# Reading a minibinder interface on an SMI1/KNR4 family protein

A loop tryptophan, with its broad indole ring, is the most distinctive residue of this site on an SMI1/KNR4 family protein from Capnocytophaga. All structures and binding effects here are computed, not measured in a laboratory.

Target sequence: MECDTLSEFLLAMAHLQAVFALPYTYEGFKFITSEDLDAIKAHFPKKPFAIRHWLQGAEFYGGATDSIVVLDGGEQLVYASSSESSFEAMDDFLKDIGEEM

Starting binder, 85 residues: SNYYFFKFMRKLTRKILEIAKEDPSIVNNRDKIAKITKEEWDKLSDEELKKLKKEGLDFEEILDEIVFFAPGLVFTPHIIKLLNN

That tryptophan is the target's Trp54. The binder approaches mainly with helices 1 and 5. Every substitution is in the binder, and each mutant is made from and compared with the running best, initially the starting design.

## 1. Positions 17, 65 and 73

How would you characterise the impact of leucine 17 to alanine, glutamate 65 to arginine and leucine 73 to isoleucine on the bound state?

Result: Its predicted stability is about the same, and the running best stays. Originally, Leu17 touches target Ala21, Glu65 grazes target Trp54, and Leu73 meets target Gln17. The mutant cannot be placed reliably, so contacts do not explain the tie.

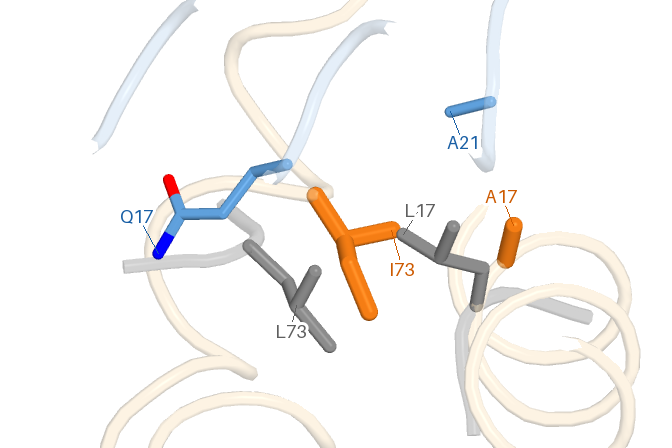
Leucine 73 to isoleucine and leucine 17 to alanine by target Gln17 and Ala21, with old side chains gray, new ones orange and target residues blue. These views use one predicted model apiece and draw its polar contacts as dashes; the discussion ignores those that don't recur across predictions.

## 2. Position 7

How does lysine 7 to isoleucine look for binding?

Result: Unremarkable, with predicted binding about unchanged; it is not kept. Lys7 only brushes target Phe29, and isoleucine finds no lasting partner. Binder Phe5 and Phe6 gain contacts with target Leu55 and Val78, while binder Arg10 loses its hydrogen bond to the target's Tyr26 backbone. Position 7 seems peripheral.

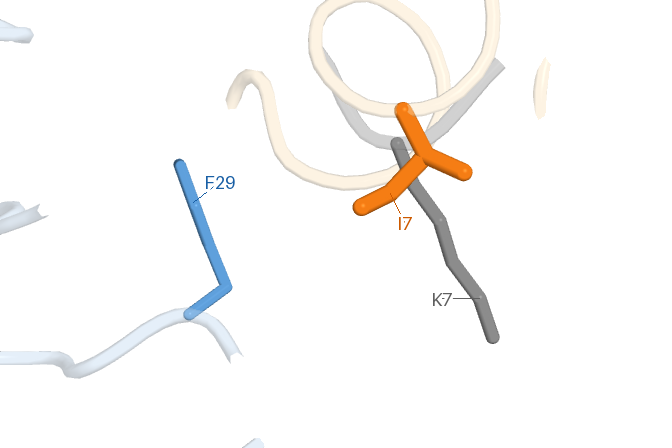
Lysine 7 to isoleucine beside target Phe29.

## 3. Positions 14, 69 and 84

Would a mutant with arginine 14 to tyrosine, phenylalanine 69 to tyrosine and asparagine 84 to serine outcompete the running best?

Result: Yes, it is predicted to, and it becomes the running best. Tyr14 keeps the hydrogen bond to the target's Phe20 backbone and leans on that residue, but gives up bonds to target Thr25 and Glu27. Tyr69 retains target Met13, Gln17 and Trp54, leaves Leu16 and Phe20, and adds a hydrogen bond from its own backbone to Gln17. Position 84 remains marginal. This comparison cannot divide the credit.

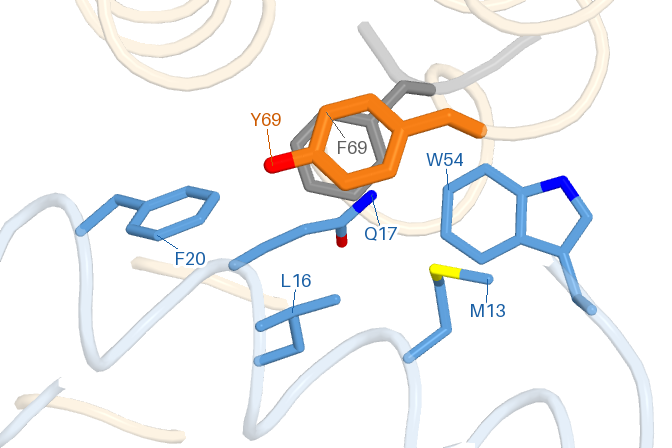
Phenylalanine 69 to tyrosine among target Met13, Leu16, Gln17, Phe20 and Trp54.

## 4. Position 10

Is binding stronger or weaker with arginine 10 to valine?

Result: Much weaker, by prediction, so it is discarded. Arg10 lies against target Phe20 and Phe29 and hydrogen-bonds to the target's Glu27 backbone. The mutant has no trustworthy pose, but short, nonpolar valine presumably cannot supply that reach or that bond.

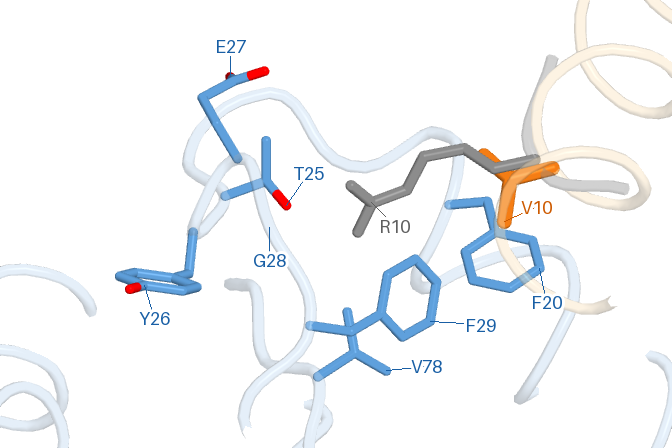
Arginine 10 to valine, overlaid on the earlier pose, near target Phe20, Glu27 and Phe29.

## 5. Positions 3, 6 and 68

True or false: tyrosine 3 to threonine, phenylalanine 6 to proline and phenylalanine 68 to tyrosine would together favor binding.

Result: False; they are predicted to disfavor it strongly and are dropped. Tyr3 covers target Phe29, Gln76 and Met101; Phe6 meets target Phe29, Leu55, Leu71 and Asp72; Phe68 touches target Phe9 and Trp54. No reliable complex emerges. Lost rings or a proline-distorted helix could be responsible, but no substitution is isolated.

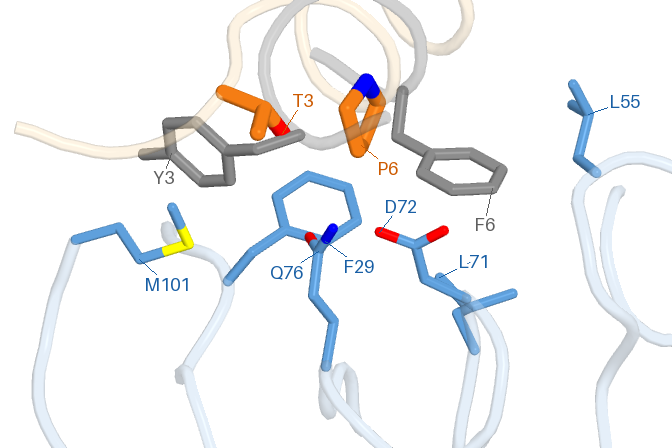
Phenylalanine 6 to proline and tyrosine 3 to threonine, overlaid on the earlier pose, near target Phe29, Leu55 and Met101.

## 6. Position 69

What does tyrosine 69 to phenylalanine do to the bound state?

Result: It is greatly destabilised in the model, and Tyr69 stays. Tyrosine contacts target Met13, Gln17 and Trp54; without its hydroxyl, the binder's placement becomes uncertain. This suggests Tyr69 contributes to mutant 3's gain. The contacts do not say why: its hydrogen bond uses the backbone, and the starting design accommodates phenylalanine.

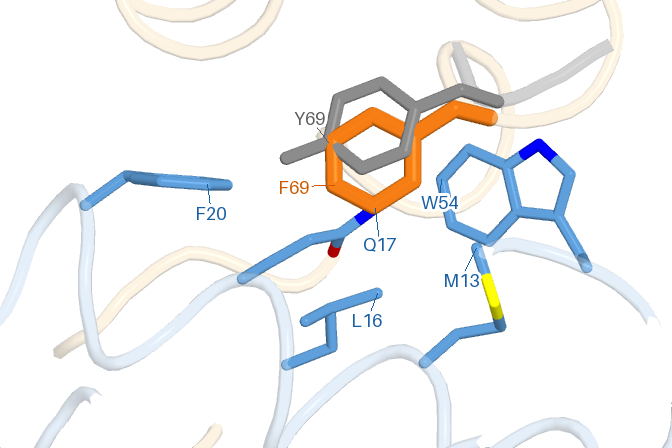
Tyrosine 69 to phenylalanine near target Met13, Gln17 and Trp54.

## 7. Position 5

How does phenylalanine 5 to glutamine look for binding?

Result: Poor; predicted binding deteriorates sharply, and the running best stands. Phe5 rests on target Leu55, whereas the mutant finds no dependable position. A polar amide is probably a poor replacement for a ring against this greasy side chain.

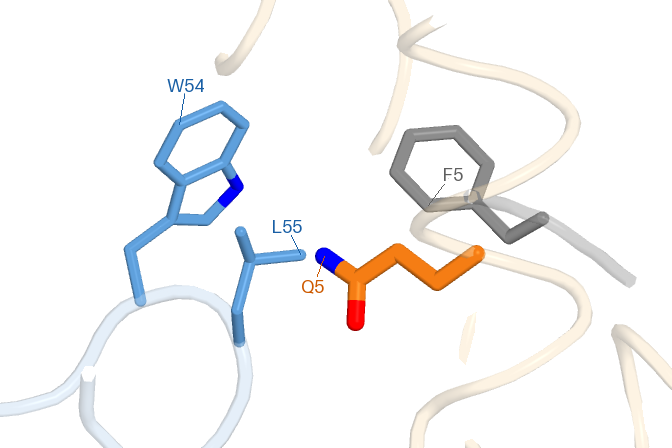
Phenylalanine 5 to glutamine beside target Trp54 and Leu55.

## 8. Positions 14 and 80

Would tyrosine 14 to alanine with isoleucine 80 to methionine outcompete the running best?

Result: No, it is expected to lose heavily and is set aside. Tyr14 touches and hydrogen-bonds to target Phe20, while Ile80 sits against target Ala18, Ala21 and Leu22. The new pose is unresolved. Alanine cannot make a side-chain hydrogen bond and flexible methionine may fit less snugly, so either could matter.

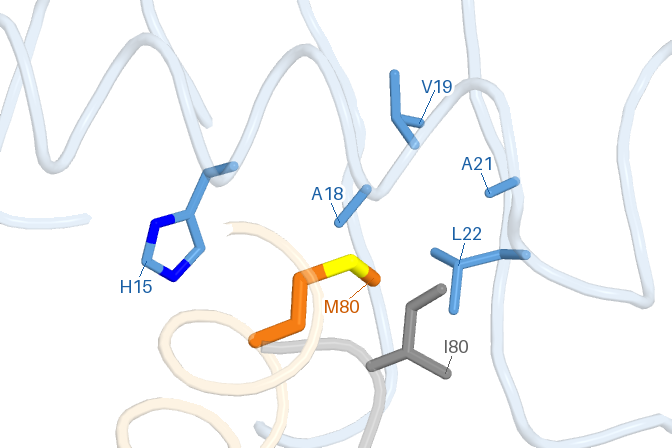
Isoleucine 80 to methionine, overlaid on the earlier pose, near target Ala18, Ala21 and Leu22.

## 9. Positions 10, 68 and 83

Stronger or weaker: arginine 10 to valine, phenylalanine 68 to aspartate and leucine 83 to glutamate?

Result: Predicted binding is far weaker, and none is kept. Besides removing Arg10, the mutant puts acids where Phe68 meets target Phe9 and Trp54 and where Leu83 meets target Leu22 and Thr65. It has no credible pose. Val10 alone is already very costly, so the acids cannot be judged.

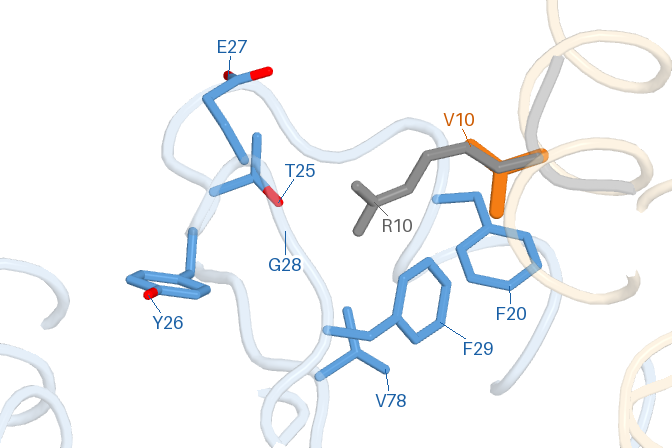
Arginine 10 to valine, overlaid on the earlier pose, by target Phe20, Glu27 and Phe29.

## 10. Positions 9 and 14

True or false: methionine 9 to isoleucine with tyrosine 14 to arginine would favor binding.

Result: True, by a large predicted margin; this becomes the running best. Met9 touches target Phe20 and Trp54, while Ile9 keeps only Trp54. Arg14 gives up tyrosine's packing against target Phe20, preserves the bond to its backbone and restores the salt bridge to target Glu27. Binder Asn2 also gains target Leu55. Charge pairing may help, though the two substitutions are not separated.

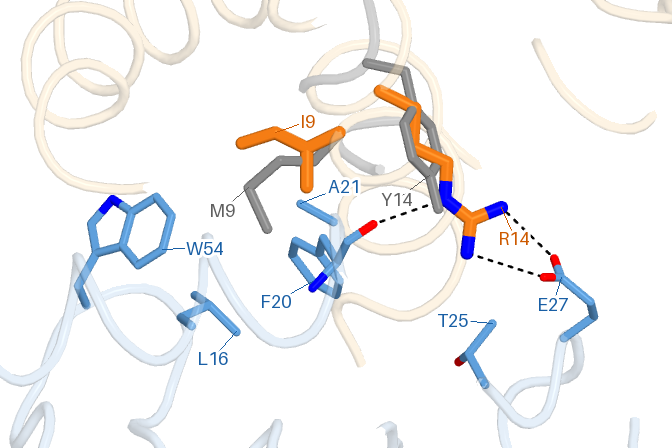
Tyrosine 14 to arginine and methionine 9 to isoleucine near target Phe20, Glu27 and Trp54.

## 11. Position 10

How would you characterise the impact of arginine 10 to phenylalanine on the bound state?

Result: Severe predicted destabilisation, so Arg10 stays. A ring might seem suited to target Phe20 and Phe29, yet no convincing pose forms. Like valine, phenylalanine cannot replace arginine's hydrogen bond to the target's Glu27 backbone, suggesting that hydrophobic bulk is not enough.

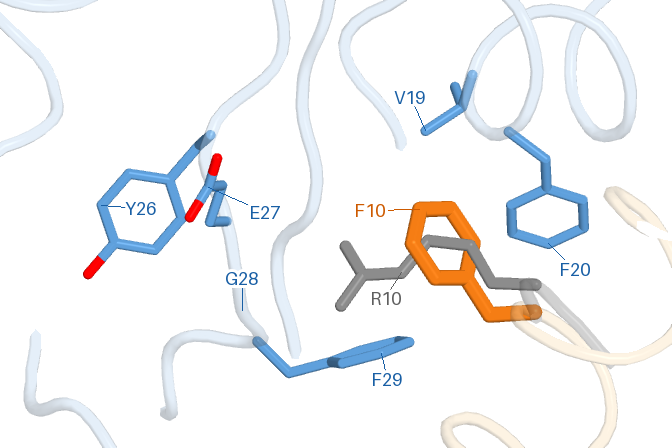
Arginine 10 to phenylalanine among target Phe20, Glu27 and Phe29.

## 12. Positions 10, 69 and 83

How do arginine 10 to lysine, tyrosine 69 to aspartate and leucine 83 to phenylalanine look for binding?

Result: Very poor in the prediction, and they are discarded. Lysine keeps the charge but lacks arginine's flat guanidinium group, and aspartate replaces a ring beside target Met13 and Trp54 with a charge. Leu83 had been bonding to target Ser82 through its backbone. With the pose uncertain and the changes combined, lysine's own effect remains unknown.

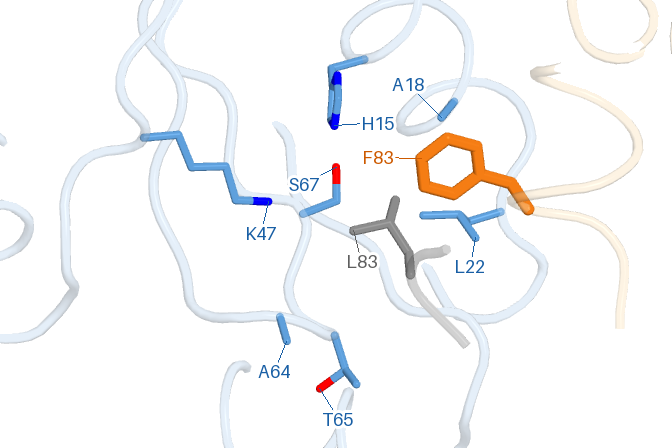
Leucine 83 to phenylalanine, overlaid on the earlier pose, near target Leu22, Ala64 and Thr65.

## 13. Position 72

Would the glycine 72 to threonine mutant outcompete the running best?

Result: Yes, the model expects it to, and it takes over as the running best. Gly72 scarcely reaches target Gln17. Threonine hydrogen-bonds to it and nestles against target Leu10 and Met13. Binder Thr13 also gains target Gln17, and binder Phe75 gains target Leu10. A small side chain with both methyl and hydroxyl groups appears to fill a gap in this mixed surface.

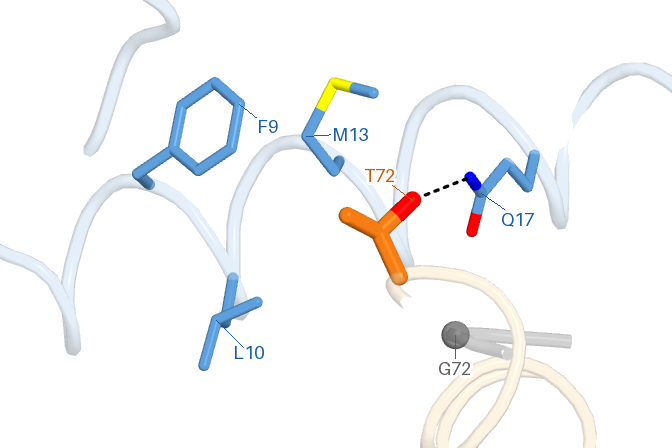
Glycine 72 to threonine among target Phe9, Leu10, Met13 and Gln17.

## 14. Position 69

Pick the word for binding after tyrosine 69 to leucine: stronger or weaker?

Result: Weaker, with a large predicted drop; tyrosine is retained. Leucine still touches target Met13 and Trp54, but trades packing against target Gln17 for a backbone hydrogen bond to it. Binder Ile9 and Phe68 both lose target Trp54, despite gains for binder Ile80 and Leu83. Tyrosine may help organise its neighbours around the indole.

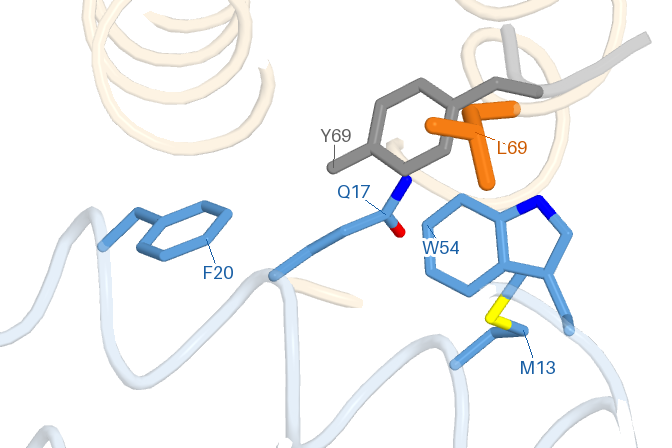
Tyrosine 69 to leucine near target Met13, Gln17, Phe20 and Trp54.

## 15. Position 76

True or false: threonine 76 to leucine would favor binding.

Result: False; it is computed to disfavor binding strongly and is not kept. Both side chains contact target Gln17 and Ala18, but only threonine hydrogen-bonds to Gln17. Binder Tyr3, Phe6 and Thr13 also lose contacts, while binder Leu83 gains some. Leucine probably crowds the glutamine's amide without offering it a partner.

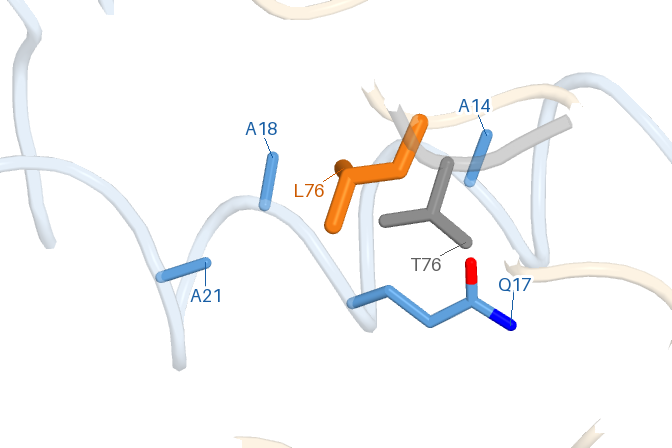
Threonine 76 to leucine beside target Ala14, Gln17, Ala18 and Ala21.

## 16. Positions 2 and 69

How do asparagine 2 to arginine and tyrosine 69 to valine affect the bound state?

Result: They are predicted to destabilise it greatly, and the running best stands. Asn2 touches target Leu55 and Asp72, bonding to Asp72 through both side chain and backbone. Arginine keeps only the backbone bond, with no salt bridge. Val69, like leucine, swaps packing against target Gln17 for a backbone bond, and binder Ile9 again loses target Trp54. Either substitution could be responsible.

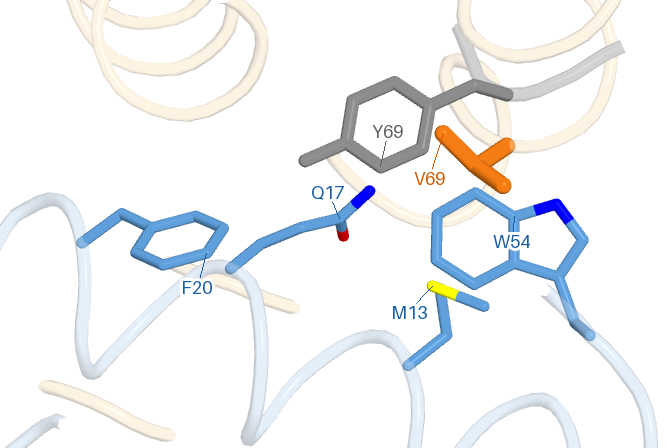
Tyrosine 69 to valine near target Met13, Gln17, Phe20 and Trp54.

## 17. Positions 2 and 75

How does asparagine 2 to isoleucine with phenylalanine 75 to aspartate look for binding?

Result: Poor; modelled binding falls steeply, and neither is kept. Ile2 touches target Leu55, Leu71 and Asp72 but loses asparagine's hydrogen bonds, although binder Ser1 now bonds to Asp72. Asp75 abandons phenylalanine's contact with target Leu10, and binder Phe6 shifts toward target Leu16 and Phe20. Both substitutions plausibly mismatch their surroundings, but their costs cannot be separated.

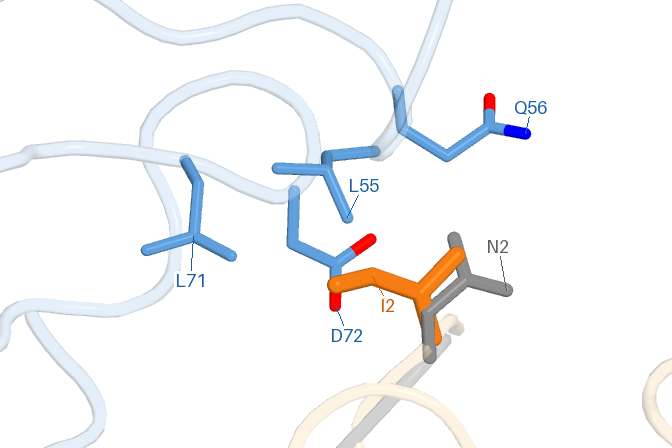
Asparagine 2 to isoleucine by target Leu55, Gln56, Leu71 and Asp72.

## 18. Positions 4, 69 and 73

Would a mutant with tyrosine 4 to lysine, tyrosine 69 to asparagine and leucine 73 to serine outcompete the running best?

Result: No, it is predicted to lose by a wide margin and is dropped. Tyr4 has no persistent target contact, whereas Tyr69 and Leu73 both lie against target Gln17. The mutant cannot be positioned with confidence. Losing Tyr69 is a likely cause given the other results there, though it is not isolated.

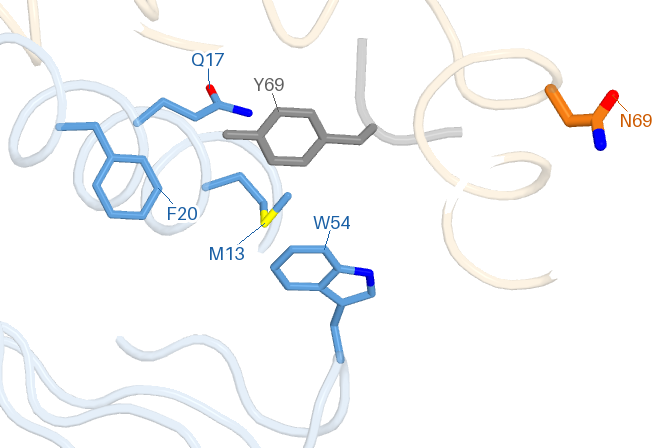
Tyrosine 69 to asparagine, overlaid on the earlier pose, near target Met13, Gln17 and Trp54.

## The overall best

Mutant 13 is the overall best, with a confidently modelled interface and far better predicted binding than the start. It carries methionine 9 to isoleucine, phenylalanine 69 to tyrosine, glycine 72 to threonine and asparagine 84 to serine; position 14 is arginine again.

Final sequence: SNYYFFKFIRKLTRKILEIAKEDPSIVNNRDKIAKITKEEWDKLSDEELKKLKKEGLDFEEILDEIVFYAPTLVFTPHIIKLLSN

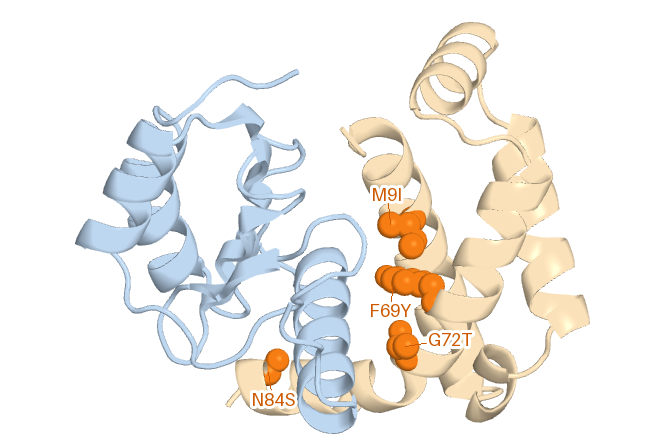
The final complex, target pale blue and binder pale orange, with side chains that differ from the start as orange spheres.

## What this target wants

The predictions favor nonpolar cover for target Trp54 and Leu55, supplied by binder Phe5, Phe6, Ile9, Phe68 and Tyr69. At position 69, tyrosine outperforms both phenylalanine and leucine. Around target Gln17 they favor small hydrogen-bonding side chains, the binder's Thr72 and Thr76.

Binder Arg10 appears to suit its site by lying against target Phe20 and Phe29 while bonding to the Glu27 backbone. Single substitutions support Phe5, Arg10, Tyr69, Thr72 and Thr76 directly. Evidence is less direct for binder Arg14 at the target's Phe20 backbone, Asn2 at target Asp72, Tyr3 at target Phe29, and Phe75 and Ile80 along the target's helical surface.

The predictions argue against replacing binder Arg10 or Thr76 with purely hydrophobic residues, putting a polar amide at position 5, or shrinking Tyr69.